Nanobody mutations against a PemK/MazF family toxin

Target, a type II toxin-antitoxin system PemK/MazF family toxin from Synergistes jonesii: MSPGDVCFGYFLQEEGEFFDKRPFLVLIAEPERVFAAKITTSPIRAYWGVRLNAGKQALSDGALQKESFINLSRVQWVRRSDIIRKIGTLKEDIYQSVLEKYKGL

Starting nanobody: EVQLVESGGGLVQAGGSLRLSCAASGSILSNSINRWYRQAPGKQRELVASIKPGGLTFYVDSVKGRFTISRDNAENTLYLQMNSLKPEDTAVYYCWDRPMTEDGPEYWGQGTQVTVSS

Structure prediction before any mutation:
Amino acid sequence: MSPGDVCFGYFLQEEGEFFDKRPFLVLIAEPERVFAAKITTSPIRAYWGVRLNAGKQALSDGALQKESFINLSRVQWVRRSDIIRKIGTLKEDIYQSVLEKYKGL
Amino acid sequence: EVQLVESGGGLVQAGGSLRLSCAASGSILSNSINRWYRQAPGKQRELVASIKPGGLTFYVDSVKGRFTISRDNAENTLYLQMNSLKPEDTAVYYCWDRPMTEDGPEYWGQGTQVTVSS
Repeated sequence: MSPGDVCFGYFLQEEGEFFDKRPFLVLIAEPERVFAAKITTSPIRAYWGVRLNAGKQALSDGALQKESFINLSRVQWVRRSDIIRKIGTLKEDIYQSVLEKYKGL
Repeated sequence: EVQLVESGGGLVQAGGSLRLSCAASGSILSNSINRWYRQAPGKQRELVASIKPGGLTFYVDSVKGRFTISRDNAENTLYLQMNSLKPEDTAVYYCWDRPMTEDGPEYWGQGTQVTVSS
């Protein structure tokens, strides 16, 4: 799994007490883990959120079933063993925009 | 309520080192965006360094290679290691915290004086 990949896997809920299976964006990749941002279908405040169109518009590989939002306020390290599958990959310009937004926070 | 208490400032000769600390209560720094700012006499407060979840850091060009921002999650403390200090680093240094929540307010410490003599 590489930076810009959209994955499905185990991601801690906001309370940090249990995992939920959900999509997330890989921001940073390390040998044993990835740093990831939650993806949801609920709108997120523009300060924290990045909207992704449904279908293939945001992805260079794969497709989203619904309009989705990257929530940059909900980030965590995810073990590679907790990644179930890759859904697709963000287009390079979109990924770089998201990464730069996170860096500028 | 979040409180930030800086310490570690003082007088040091050029070329010396200082380590600033910022102890936080009411906020968990590992879930926050944290920064050090500084303000020299007669100048606007300026960003010095930042750190955010994922270990991403930023430094203003004038301190790159000399200053290191870090934090200790167990002690809930933000640090600024300042090496190779120069007289132009003389300023009041401020700790800054912004919890990563939808309401996202920012918090400031009261500052600690750093004076670098030539």

The site on the target includes a hydrophobic strand surface (Ile28, Phe35, Val75, Trp77), loop residues Arg45, Tyr47, Trp48, Leu72 and Ser73, and the chain's end, where a helix bearing Leu99, Tyr102, Lys103 and Gly104 leads into Leu105. Numbering is sequential along each chain, without an antibody scheme.

All structures and binding effects here are computed, not measured. Each candidate is made from the best design so far, the parent, and compared with it.

1. I33T/M100Y changes binder Ile33 in CDR1, which rests on target Trp48 and Leu105, and Met100 in CDR3, which rests on target Trp48 and Ser73. Is the pair positive, negative or null for affinity? Prediction: positive, most likely. Thr33 hydrogen-bonds to the target's Leu105 backbone. Tyr100 lies against target Trp48, Tyr102 and Leu105 and hydrogen-bonds to the Leu72 backbone. Nearby contacts shift too, with binder Glu102 gaining a salt bridge to target Arg45. Pairing with exposed backbone may help, though neither mutation can be credited alone. This candidate becomes the parent.

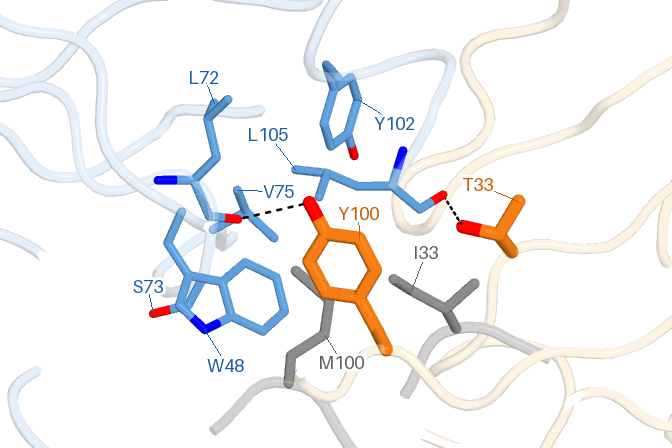
I33T/M100Y near target Trp48, Leu72, Tyr102 and Leu105, with old side chains gray, new ones orange and target residues blue. In every panel, a dashed line is a polar contact in that particular model; only those that persist from model to model count as bonds in the text.

2. T33P replaces the threonine bonded to the target's Leu105 backbone. Does it at least match the parent? Prediction: no, it falls far short, with no reliable bound structure. The original isoleucine also lacks a hydroxyl, so proline's constraint on the loop may be the larger problem.

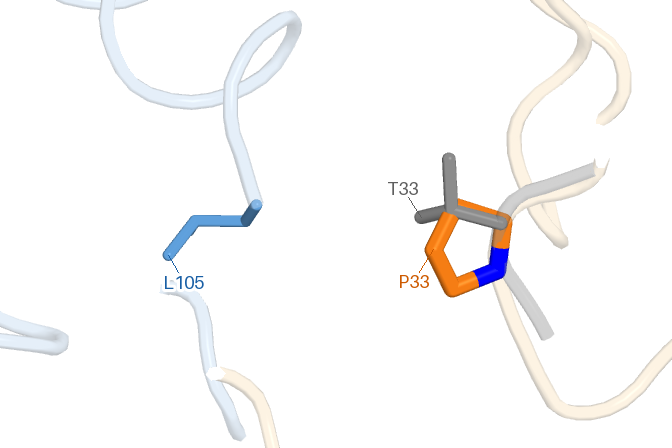
T33P beside target Leu105, overlaid on the parent's pose.

3. G54S adds a side chain to a CDR2 glycine that only grazes target Ile28, Phe35 and Trp77. Is the candidate tighter or looser? Prediction: much looser, and its placement is uncertain. The loop may need glycine's backbone freedom, or there may be no room for a side chain.

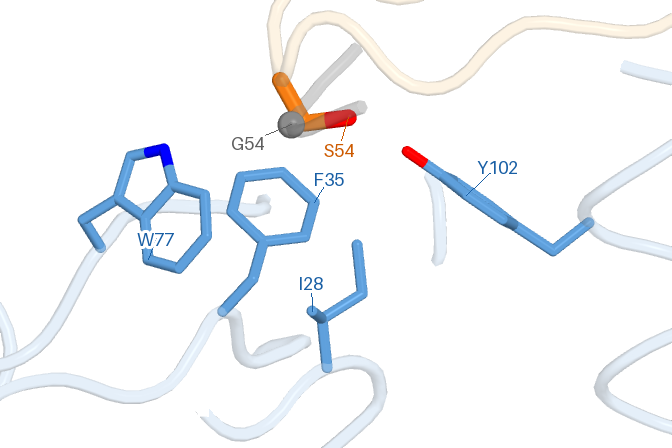
G54S near target Ile28, Phe35, Trp77 and Tyr102.

4. R35K/G54N changes that glycine along with CDR1 Arg35, which hydrogen-bonds to the target's Lys103 backbone. Does the modelled complex tighten or loosen? Prediction: it loosens greatly, leaving no convincing arrangement. Losing the glycine again could be enough, but the two effects cannot be separated here.

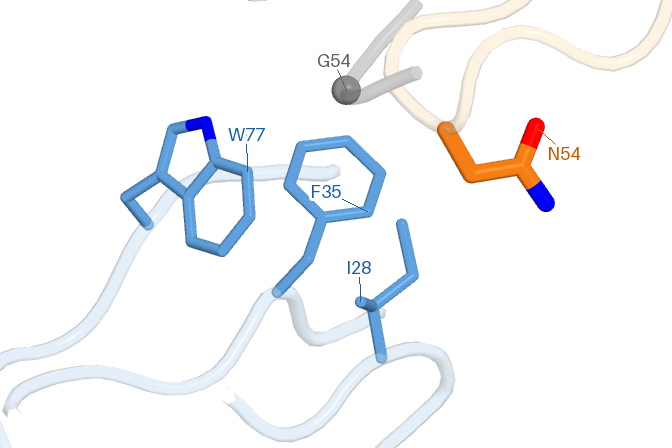
G54N near target Ile28, Phe35 and Trp77.

5. G54N/Y100F pairs the same glycine mutation with removal of the hydroxyl from Tyr100, which bonds to the target's Leu72 backbone. How does it rate for affinity? Prediction: strongly negative, with no dependable binding mode. Phenylalanine cannot make that bond, but Asn54 is an equally plausible cause.

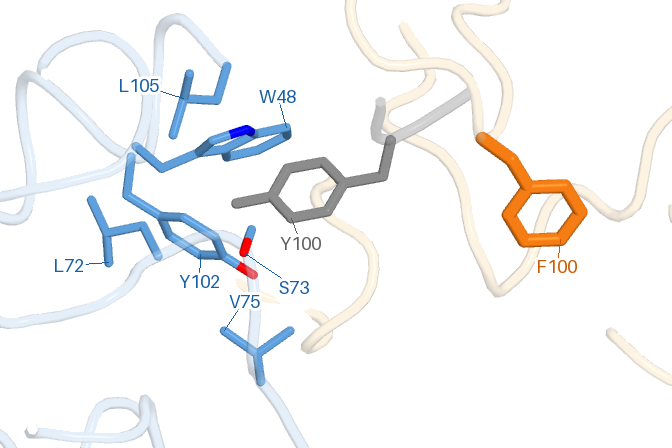
Y100F near target Trp48, Leu72, Tyr102 and Leu105, overlaid on the parent's pose.

6. T33F/F58M replaces Thr33, bonded to target Leu105, and CDR2 Phe58, which leans on target Lys103. Does it hold the parent's level? Prediction: no, it falls well below, and the model cannot place it securely. A ring at 33 might crowd the target's chain end, or methionine might cover the lysine less well.

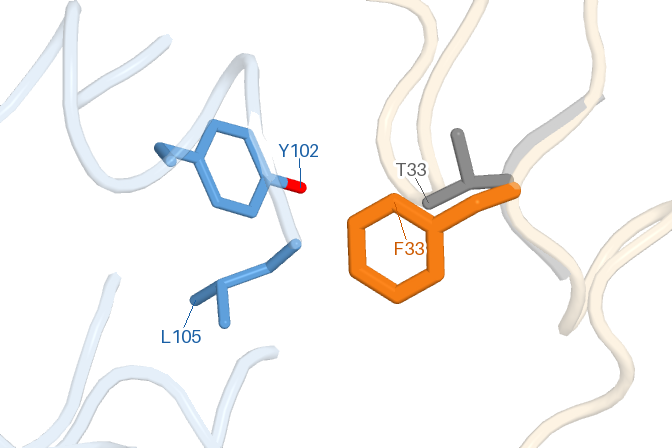
T33F near target Tyr102 and Leu105, overlaid on the parent's pose.

7. E102L replaces the CDR3 glutamate that forms a salt bridge with target Arg45 and touches Tyr47 and Trp48. Is this a tighter or a looser binder? Prediction: far looser, without a trustworthy complex. Leucine offers hydrophobic surface but no charge, which suggests that the salt bridge matters.

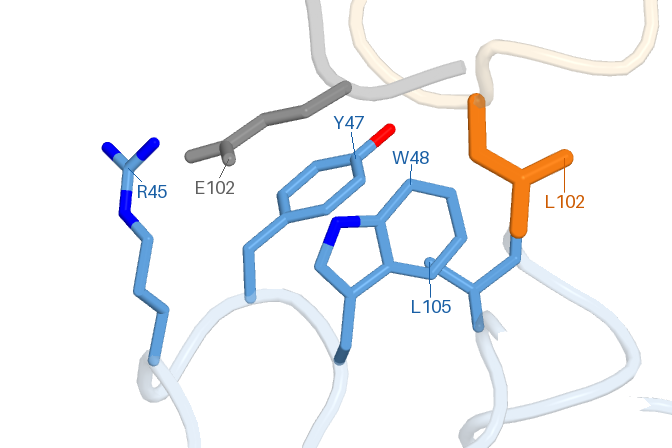
E102L near target Arg45, Tyr47 and Trp48, overlaid on the parent's pose.

8. F58Y adds a hydroxyl to the ring lying against target Lys103. Does that tighten or loosen the modelled complex? Prediction: it loosens it sharply, and no clear binding mode emerges. The parent's contacts do not explain so large an effect from so small a change.

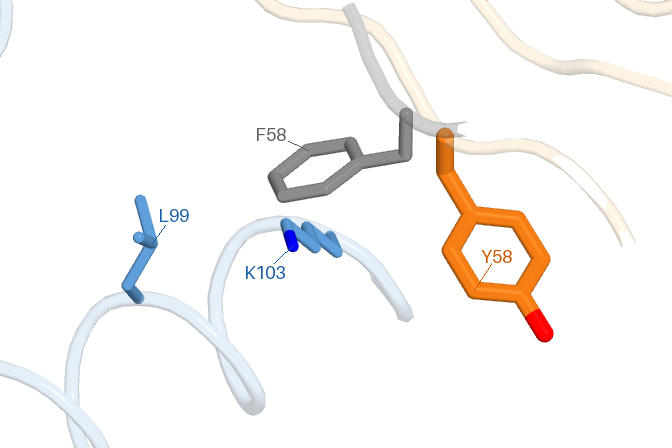
F58Y near target Leu99 and Lys103.

9. D103I replaces a CDR3 aspartate that just brushes target Tyr47. Is it positive, negative or null for affinity? Prediction: strongly negative, with the binder's position unresolved. So light a contact cannot account for this; the aspartate may instead support the loop's shape.

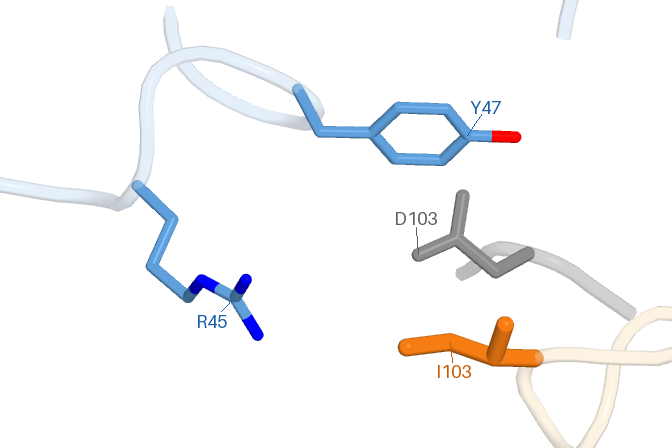
D103I near target Arg45 and Tyr47, overlaid on the parent's pose.

10. Y100F/T101F changes Tyr100, bonded to target Leu72, and Thr101, which skims target Tyr47 and Trp48. Is it at least as good as the parent? Prediction: no, it is far weaker and has no settled position. Either the missing hydroxyl or the added bulk at 101 could be responsible.

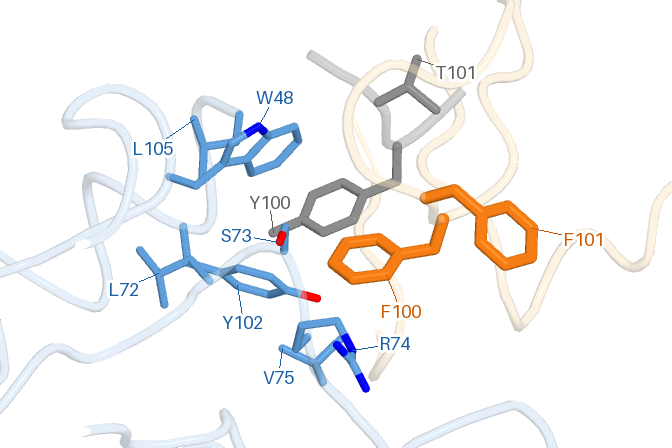
Y100F/T101F near target Trp48, Leu72, Arg74, Tyr102 and Leu105.

11. Y100S removes the ring that sits against target Trp48, Tyr102 and Leu105 and carries the hydroxyl to Leu72. Is the candidate tighter or looser? Prediction: looser. Ser100 only grazes target Ser73 and Val75, and binder Thr33, Phe58 and Glu102 lose their contacts with target Leu105, Lys103 and Tyr47, respectively. Serine seems too short to fill the space or reach the backbone.

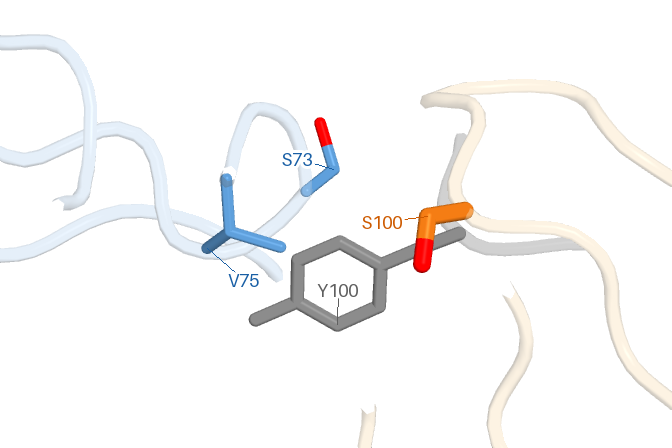
Y100S near target Ser73 and Val75, with the parent overlaid on the new pose.

12. R35K, this time alone, changes the arginine bonded to the target's Lys103 backbone. Which way does the modelled complex go? Prediction: it loosens greatly, and no reliable structure results. Lysine keeps the charge, so arginine's reach and hydrogen-bonding geometry probably count.

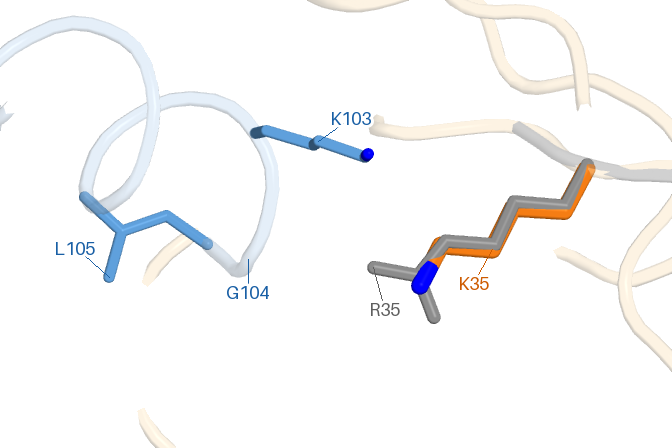
R35K near target Lys103, Gly104 and Leu105, overlaid on the parent's pose.

13. K52H replaces the CDR2 lysine that rests on target Tyr102 and hydrogen-bonds to the backbone of Tyr102 and Leu105. How does it rate for affinity? Prediction: positive, most likely. His52 keeps these contacts and also presses against target Lys103. A compact, largely neutral ring may suit that positively charged neighbor better. This candidate becomes the parent.

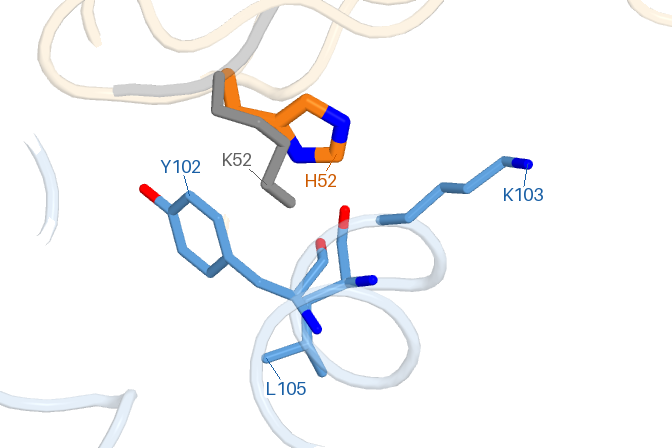
K52H near target Tyr102, Lys103 and Leu105.

14. P53L replaces the CDR2 proline whose backbone hydrogen-bonds to target Tyr102. Does it match the parent? Prediction: yes, and surpasses it. Leu53 keeps the bond and settles onto target Phe35 and Val75. Covering this hydrophobic patch apparently outweighs the loss of the bond from binder His52 to target Leu105. This candidate becomes the parent.

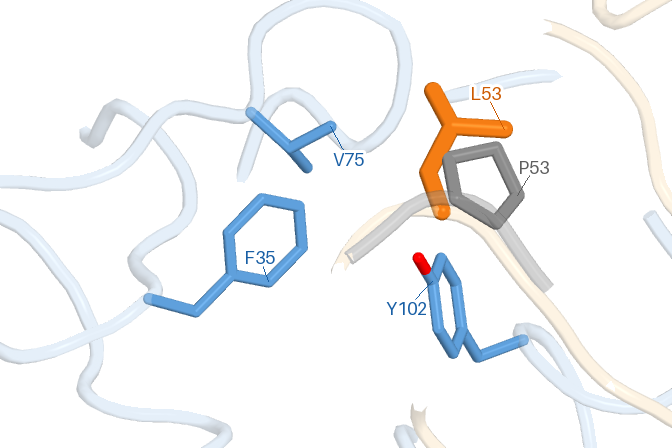
P53L near target Phe35, Val75 and Tyr102.

15. R35V/E102F replaces Arg35, bonded to the target's Lys103 backbone, and Glu102, paired with target Arg45. Is the result tighter or looser? Prediction: much looser, with no credible bound arrangement. Neither new side chain can make those polar links, and either loss might suffice, given the earlier single mutations at these positions.

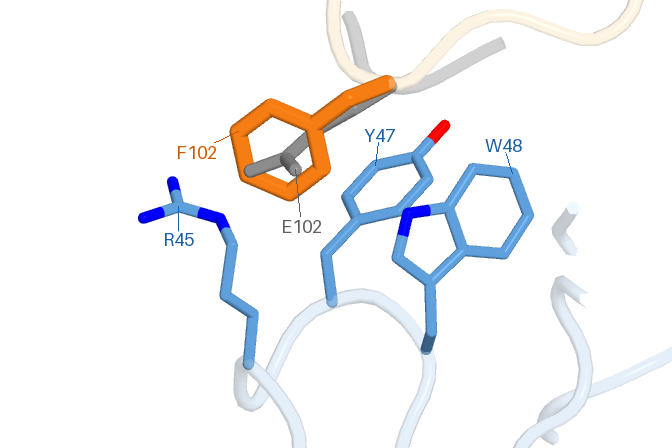
E102F near target Arg45, Tyr47 and Trp48, overlaid on the parent's pose.

16. R98K changes the CDR3 arginine that hydrogen-bonds to the backbone of target Gly104 and Leu105. Does the modelled complex tighten or loosen? Prediction: neither; it is about unchanged. Lys98 bonds to target Tyr47 instead, perhaps offsetting the loss. The parent keeps Arg98.

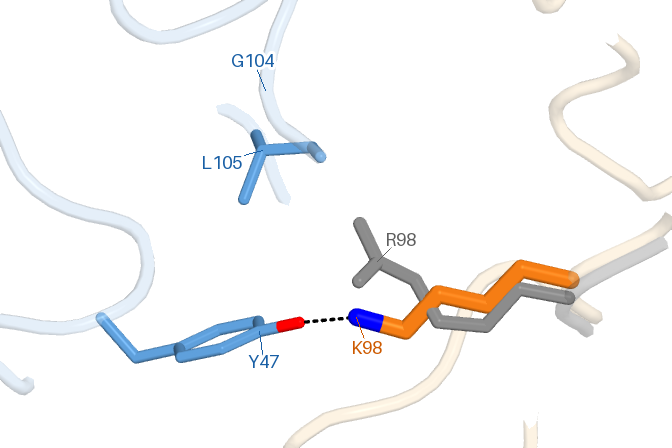
R98K near target Tyr47, Gly104 and Leu105.

17. L56F enlarges the CDR2 leucine resting on target Ile28 and Tyr102. Is it positive, negative or null for affinity? Prediction: negative, most likely. Phe56 keeps both contacts and also reaches target Leu27 and Leu99, so the contacts alone do not explain the decline. The rigid ring may fit less comfortably. The parent keeps Leu56.

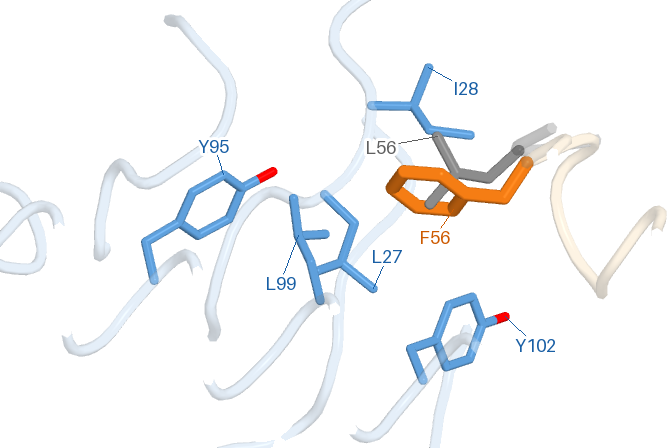
L56F near target Leu27, Ile28, Leu99 and Tyr102.

The best design is candidate 14, carrying I33T/K52H/P53L/M100Y. It is predicted to bind far better than the starting nanobody, and its interface is modelled with confidence.

Final nanobody: EVQLVESGGGLVQAGGSLRLSCAASGSILSNSTNRWYRQAPGKQRELVASIHLGGLTFYVDSVKGRFTISRDNAENTLYLQMNSLKPEDTAVYYCWDRPYTEDGPEYWGQGTQVTVSS

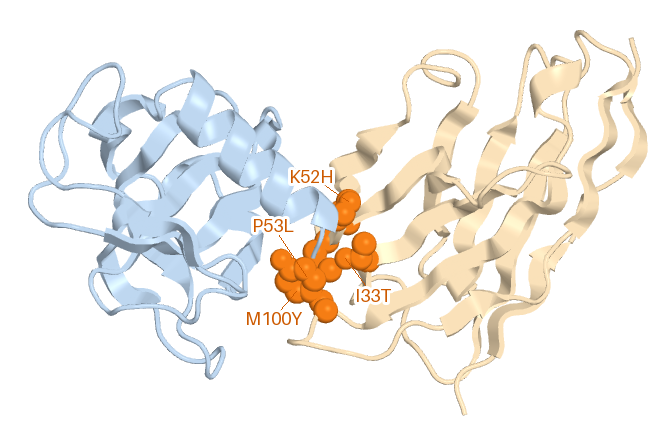
The final complex, with the target pale blue, the binder pale orange and side chains that differ from the start as orange spheres.

What does this target want from a binder? The predictions favor hydrogen-bond donors around the backbone of its last four residues, supplied by binder Thr33, Arg35, His52 and Arg98. Lysine is tolerated at 98 but not at 35. They also favor leucines at binder positions 53 and 56 over the hydrophobic strands, Phe58 against target Lys103, and an acid at binder position 102 facing target Arg45. Position 100 does best with tyrosine, which spans target Trp48, Tyr102 and Leu105, although the value of its hydroxyl is never tested alone.

The predictions argue against proline at binder position 33, tyrosine at 58, phenylalanine at 56, a small side chain at 100, and hydrophobic replacements for Glu102 or Asp103. They also favor keeping Gly54, which, like Asp103, appears to matter despite making little contact with the target.